How can one small protein satisfy a surface where charges of both signs lie beside exposed hydrophobic side chains? Covering a charge costs it some of its water, while covering a greasy patch is usually favorable. This site on nucleoside diphosphate kinase poses that problem to a helical minibinder of 94 residues. The structures and every effect on binding described here are computed, not measured.

Target sequence: MEKTFLMVKPDGVQRNLIGEIVSRFEKKGFQLAGAKLMSIPTELAEQHYGEHKERPFFGELVEFITSGPVFAMVWQGENVISTARLMMGATNPKDALPGTIRGDFGVTVGKNIIHGSDSPESAVREIGLFFKETELVEYTKLVNEWIY

Starting binder sequence: SNLINEFYDFLLEKSIEFLREQAKKGNKYVSAEALIENFQDQTSRFQEENDYYDENEIEEIIDIMFYIFMKFKKEHGAYDAKLLAEFLQDIYNR

Each change is made in the binder and judged against the working design, the best one so far.

Phe66, on binder helix 3, rests against target Val109 and Gly110. What follows from changing phenylalanine 66 to leucine?

Result: The change is expected to enhance affinity and enters the working design. Leucine keeps the Gly110 contact, while binder Gln40 and Gln47 reach target Pro93 and Asn92. A smaller side chain may let neighboring helix 2 settle closer.

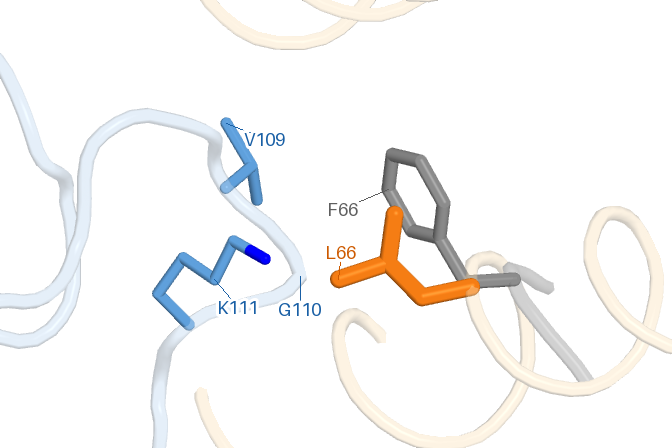
Phenylalanine 66 to leucine beside target Val109 and Gly110, with the old side chain gray, the new one orange and target residues blue. Throughout, dashed lines are the polar contacts of just the one model drawn; the text goes by what most predictions agree on, which may be fewer bonds.

On helix 2, Gln40 touches target Pro93 and Val109, while Asp41 has no steady partner. What if we change glutamine 40 to valine and aspartate 41 to lysine?

Result: Predicted affinity is essentially unchanged, and neither change is kept. Valine retains only Pro93, and lysine finds no lasting contact.

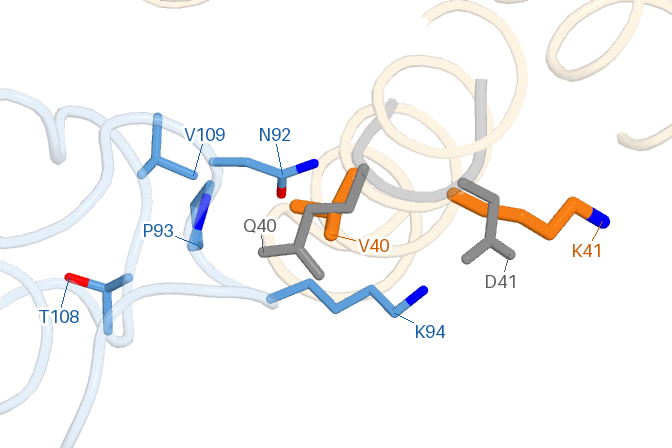
Glutamine 40 to valine and aspartate 41 to lysine, with target Pro93, Lys94 and Val109.

Binder Phe39 meets target Val109, and binder Tyr67 lies against target Glu63, Phe64 and Ser67. How do phenylalanine 39 to tyrosine and tyrosine 67 to glutamine fare together?

Result: This design is a poorer predicted binder. Tyr39 only grazes the target, and Gln67 keeps just Phe64. Packing thins at both positions, so either could be responsible.

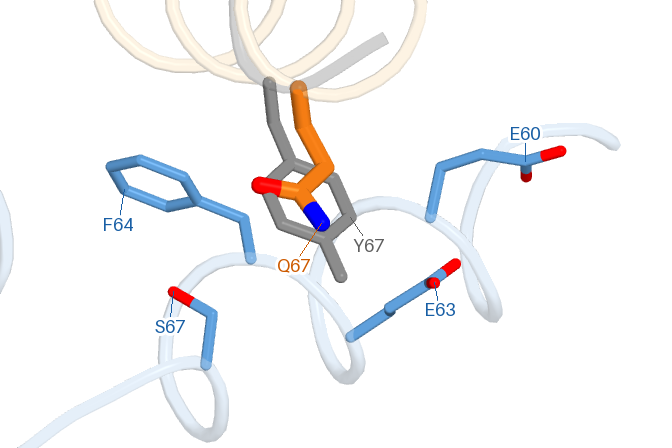
Tyrosine 67 to glutamine, with target Glu63, Phe64 and Ser67.

Tyr8, on helix 1, leans on target Phe57. What happens on changing tyrosine 8 to glutamate?

Result: The predicted effect is strongly negative, and the binder can no longer be placed reliably. A carboxylate is probably a poor substitute for a ring against phenylalanine.

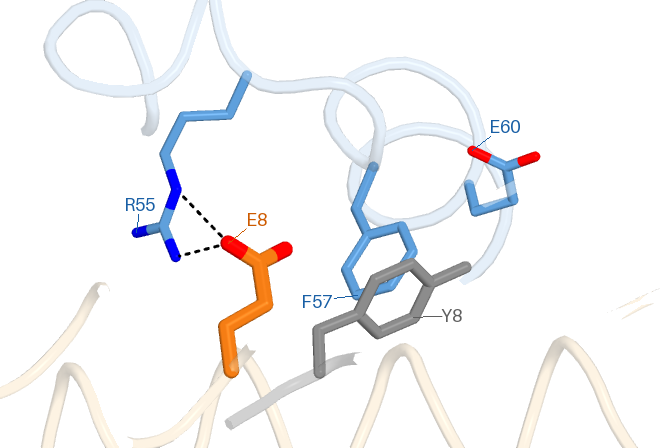
Tyrosine 8 to glutamate, with target Arg55, Phe57 and Glu60.

Nearby, binder Asn5 hydrogen-bonds to target Arg55 and touches Pro56. What about asparagine 5 to aspartate?

Result: This is expected to reduce affinity. Aspartate forms a salt bridge with Arg55, but among other shifts, binder Glu59 loses its bridge to target Lys9. Such distant losses may outweigh the local gain.

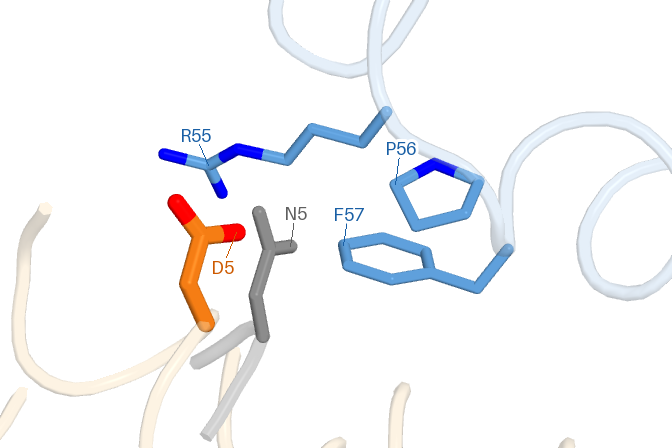
Asparagine 5 to aspartate, with target Arg55 and Pro56.

Binder Ile4 sits against target Arg55 and Phe57, and binder Leu66 against target Gly110. What comes of isoleucine 4 to glutamate with leucine 66 to tyrosine?

Result: The design is a far poorer predicted binder, with no dependable bound arrangement. Charge beside Phe57 or crowding near Gly110 could explain it, but the pair cannot be separated.

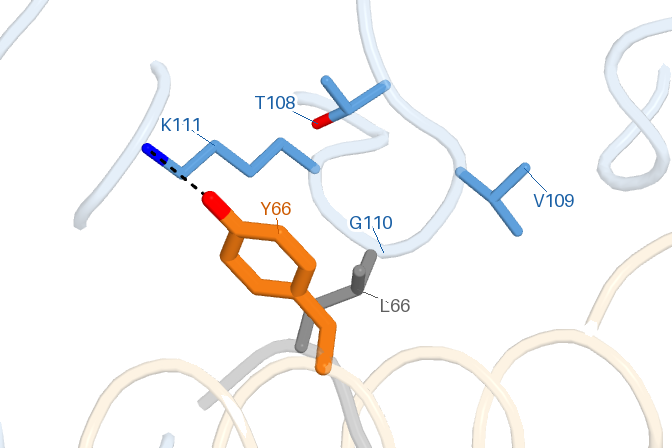
Leucine 66 to tyrosine, with target Val109 and Gly110.

Binder Asp9 lacks a steady contact, while binder Ile36 touches target Thr108 and Val109. What do aspartate 9 to tyrosine and isoleucine 36 to serine do?

Result: The predicted effect is positive, and both join the working design. Tyr9 reaches target Pro56, and Ser36 keeps isoleucine's partners. Aromatic rings pack well on proline, a plausible benefit, though neither change can be credited alone.

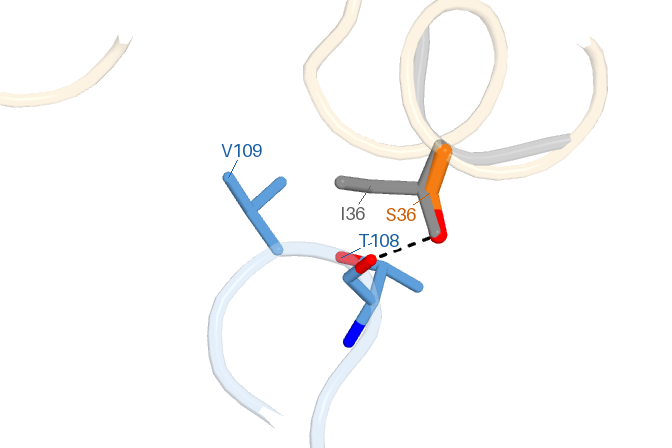
Isoleucine 36 to serine, with target Thr108 and Val109.

Glu59, on helix 3, forms salt bridges with target Lys9 and Arg102 and touches Thr91. How does glutamate 59 to tyrosine compare?

Result: It makes a poorer predicted binder. Tyrosine hydrogen-bonds to target Arg102 and the backbone of Ala90 and Thr91, but these bonds apparently do not repay the lost charge pairing.

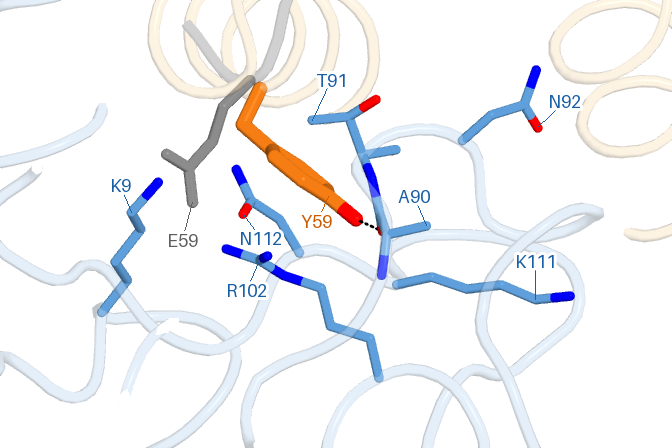
Glutamate 59 to tyrosine, with target Lys9, Ala90, Thr91 and Arg102.

What if the same partner of target Lys9 and Arg102 takes a smaller ring, glutamate 59 to histidine?

Result: This is expected to reduce affinity sharply. Histidine hydrogen-bonds to target Thr91 and Arg102, yet like tyrosine it offers no negative charge, the likely shortcoming. The contacts do not explain why it fares worse than tyrosine.

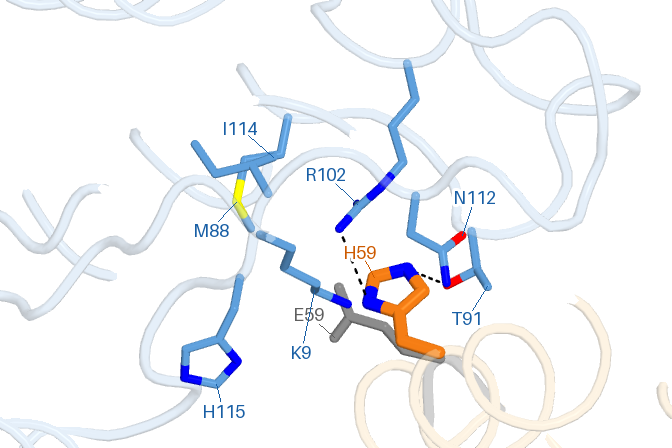
Glutamate 59 to histidine, with target Lys9, Thr91 and Arg102.

With Tyr9 and Ser36 in the binder, its Asn5 still contacts target Arg55 and Pro56. What does asparagine 5 to aspartate do in this setting?

Result: The predicted effect is neutral, and asparagine stays. Aspartate bridges to Arg55 and retains Pro56, this time without losses elsewhere. An exposed salt bridge seems to offer no advantage over the hydrogen bond.

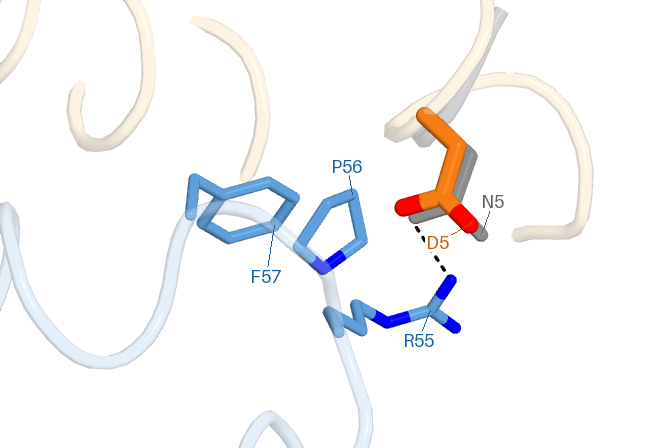
Asparagine 5 to aspartate, with target Arg55, Pro56 and Phe57.

At opposite ends of helix 3, Asn56 hydrogen-bonds to target Arg85 and Asp118, and Lys71 pairs with target Glu63. What follows from asparagine 56 to tryptophan with lysine 71 to histidine?

Result: A much poorer predicted binder emerges. Tryptophan lies against target His48, His115, Asp118 and Glu126 without asparagine's hydrogen bonds, and histidine has no stable partner. Either polar loss may contribute.

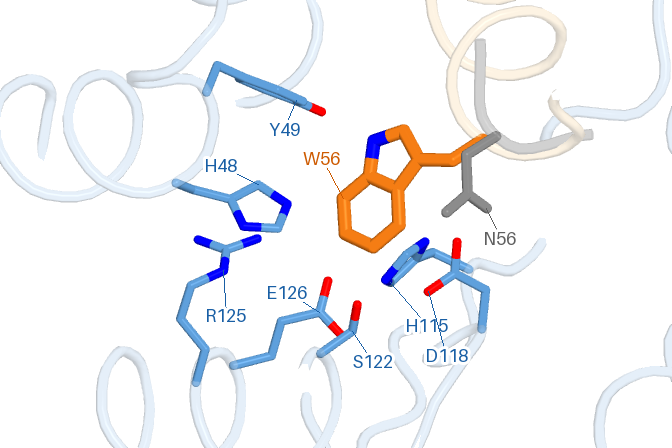
Asparagine 56 to tryptophan, with target His48, His115, Asp118 and Glu126.

Back on helix 1, Ile4 contacts target Arg55 and Phe57. What is the effect of isoleucine 4 to valine?

Result: Predicted binding is about the same, so isoleucine remains. Valine reaches the same partners, suggesting that a smaller branched hydrophobic side chain suffices.

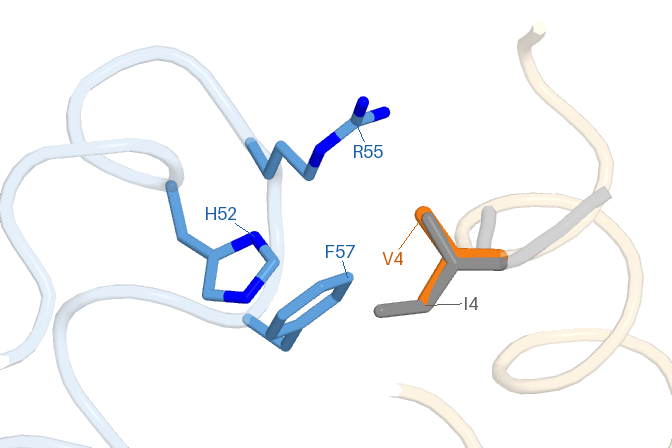
Isoleucine 4 to valine, with target Arg55 and Phe57.

Ile58, on helix 3, only brushes target Thr91. How does isoleucine 58 to lysine turn out?

Result: The predicted effect is negative. Lysine also makes little contact, but binder Asn56 loses its hydrogen bonds to target Arg85 and Asp118, so the cost may be indirect.

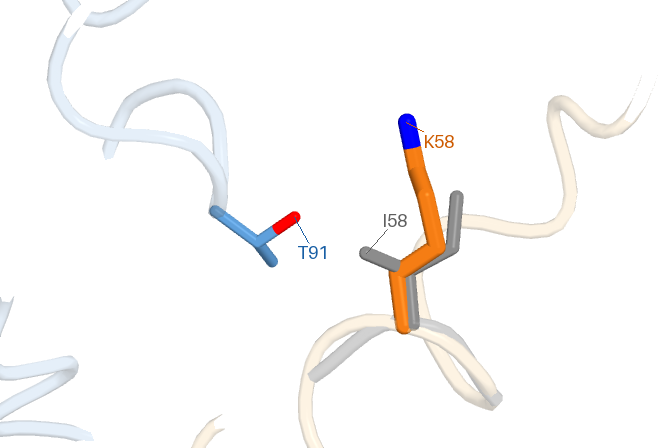
Isoleucine 58 to lysine, with target Thr91.

In the middle of helix 3, Ile64 nestles against target Phe57, Glu60 and Leu61. What about isoleucine 64 to valine?

Result: This is a better predicted binder and becomes the working design. Valine keeps the same partners, while target Glu63 gains a hydrogen bond from binder Tyr67 and loses its bridge to binder Lys71. The helix may seat more comfortably, though the contacts give no clear cause.

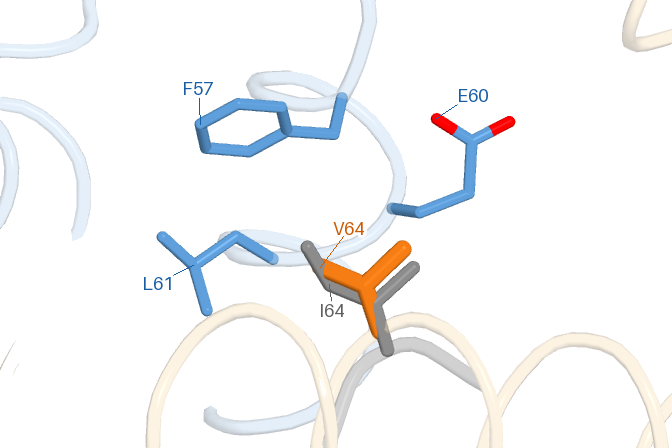
Isoleucine 64 to valine, with target Phe57, Glu60 and Leu61.

In the binder carrying Val64, Glu59 still pairs with target Lys9 and Arg102. How does glutamate 59 to tyrosine fare now?

Result: Again it is expected to reduce affinity. Tyrosine hydrogen-bonds to target Ala90, Thr91 and Arg102 but gives up the salt bridges, which strengthens the inference that charge matters here.

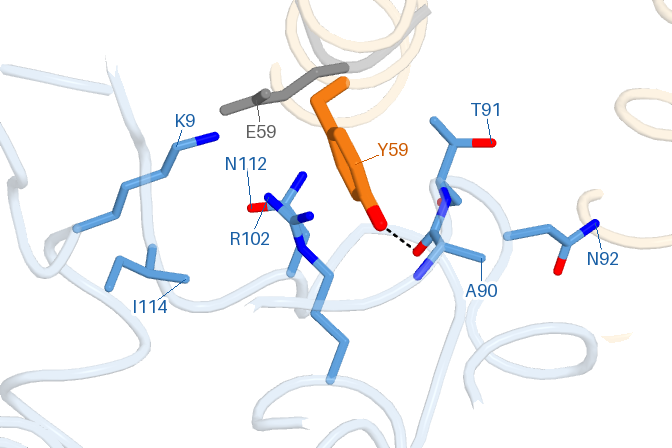
Glutamate 59 to tyrosine, with target Lys9, Thr91, Arg102 and Asn112.

The binder's Glu60 touches target Tyr49 and Leu61, hydrogen-bonds to His52 and lies near Glu51. What happens with glutamate 60 to isoleucine?

Result: The change is expected to enhance affinity and is carried forward. Isoleucine packs among target Tyr49, His52, Leu61 and now Phe57. Better hydrophobic contact and relief from repulsion by Glu51 probably outweigh the lost hydrogen bond.

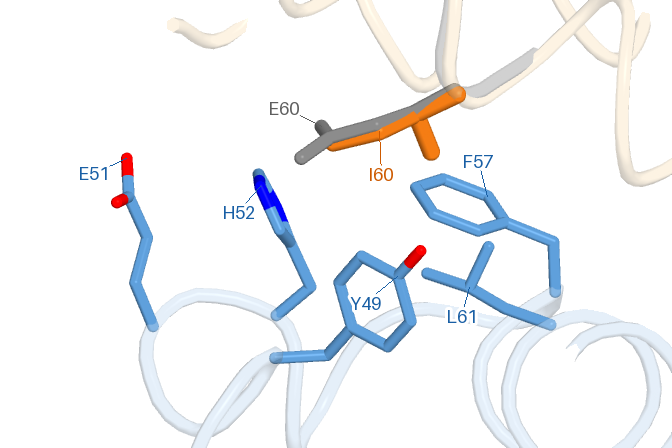
Glutamate 60 to isoleucine, with target Tyr49, Glu51, His52, Phe57 and Leu61.

One turn along, binder Asp63 forms a salt bridge with target Lys9 and touches Phe64. What happens with aspartate 63 to leucine?

Result: The predicted effect is large and negative. Leucine touches both partners and adds target Leu61, but the salt bridge is gone. Covering Lys9 with a greasy group in place of a countercharge is the likely cost.

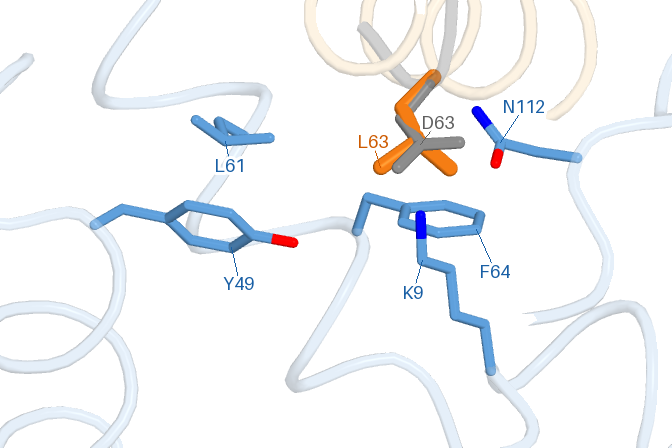
Aspartate 63 to leucine, with target Lys9, Leu61 and Phe64.

The best design overall, a far better predicted binder than the start, combines aspartate 9 to tyrosine, isoleucine 36 to serine, glutamate 60 to isoleucine, isoleucine 64 to valine and phenylalanine 66 to leucine.

Its sequence: SNLINEFYYFLLEKSIEFLREQAKKGNKYVSAEALSENFQDQTSRFQEENDYYDENEIEIIIDVMLYIFMKFKKEHGAYDAKLLAEFLQDIYNR

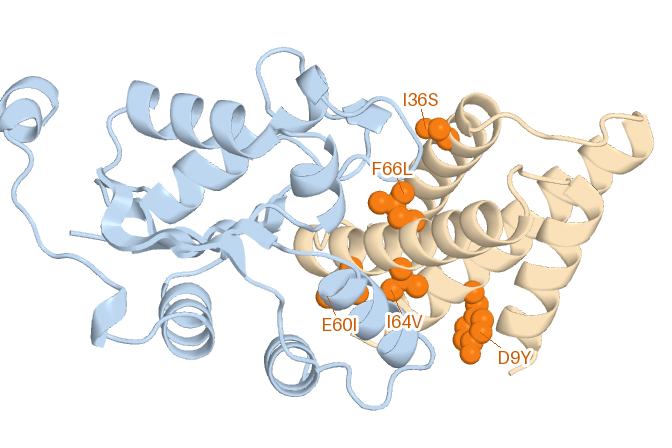
The whole final complex, with the target pale blue, the binder pale orange and side chains that differ from the start as orange spheres.

What, then, does this target want? The predictions favor a helix 3 that sorts its side chains by neighborhood. Binder Glu59 and Asp63 supply negative charge to target Lys9, with Glu59 also reaching target Arg102, and binder Asn56 appears useful for its hydrogen bonds. Close by, binder Ile60 and Val64 offer compact hydrophobic groups to target Phe57 and Leu61, while leucine is preferred to phenylalanine at position 66.

On helix 1, the predictions favor aromatic Tyr8 and either isoleucine or valine at position 4, all facing target Phe57. Binder Tyr9 and, on helix 2, Ser36 are supported only as a pair. The changes to avoid are removing the acids at 59 and 63, putting acids at 8 or 60 against the hydrophobic patch, and placing lysine at 58. Extra contacts seem to count for little here when they displace a well-matched charge.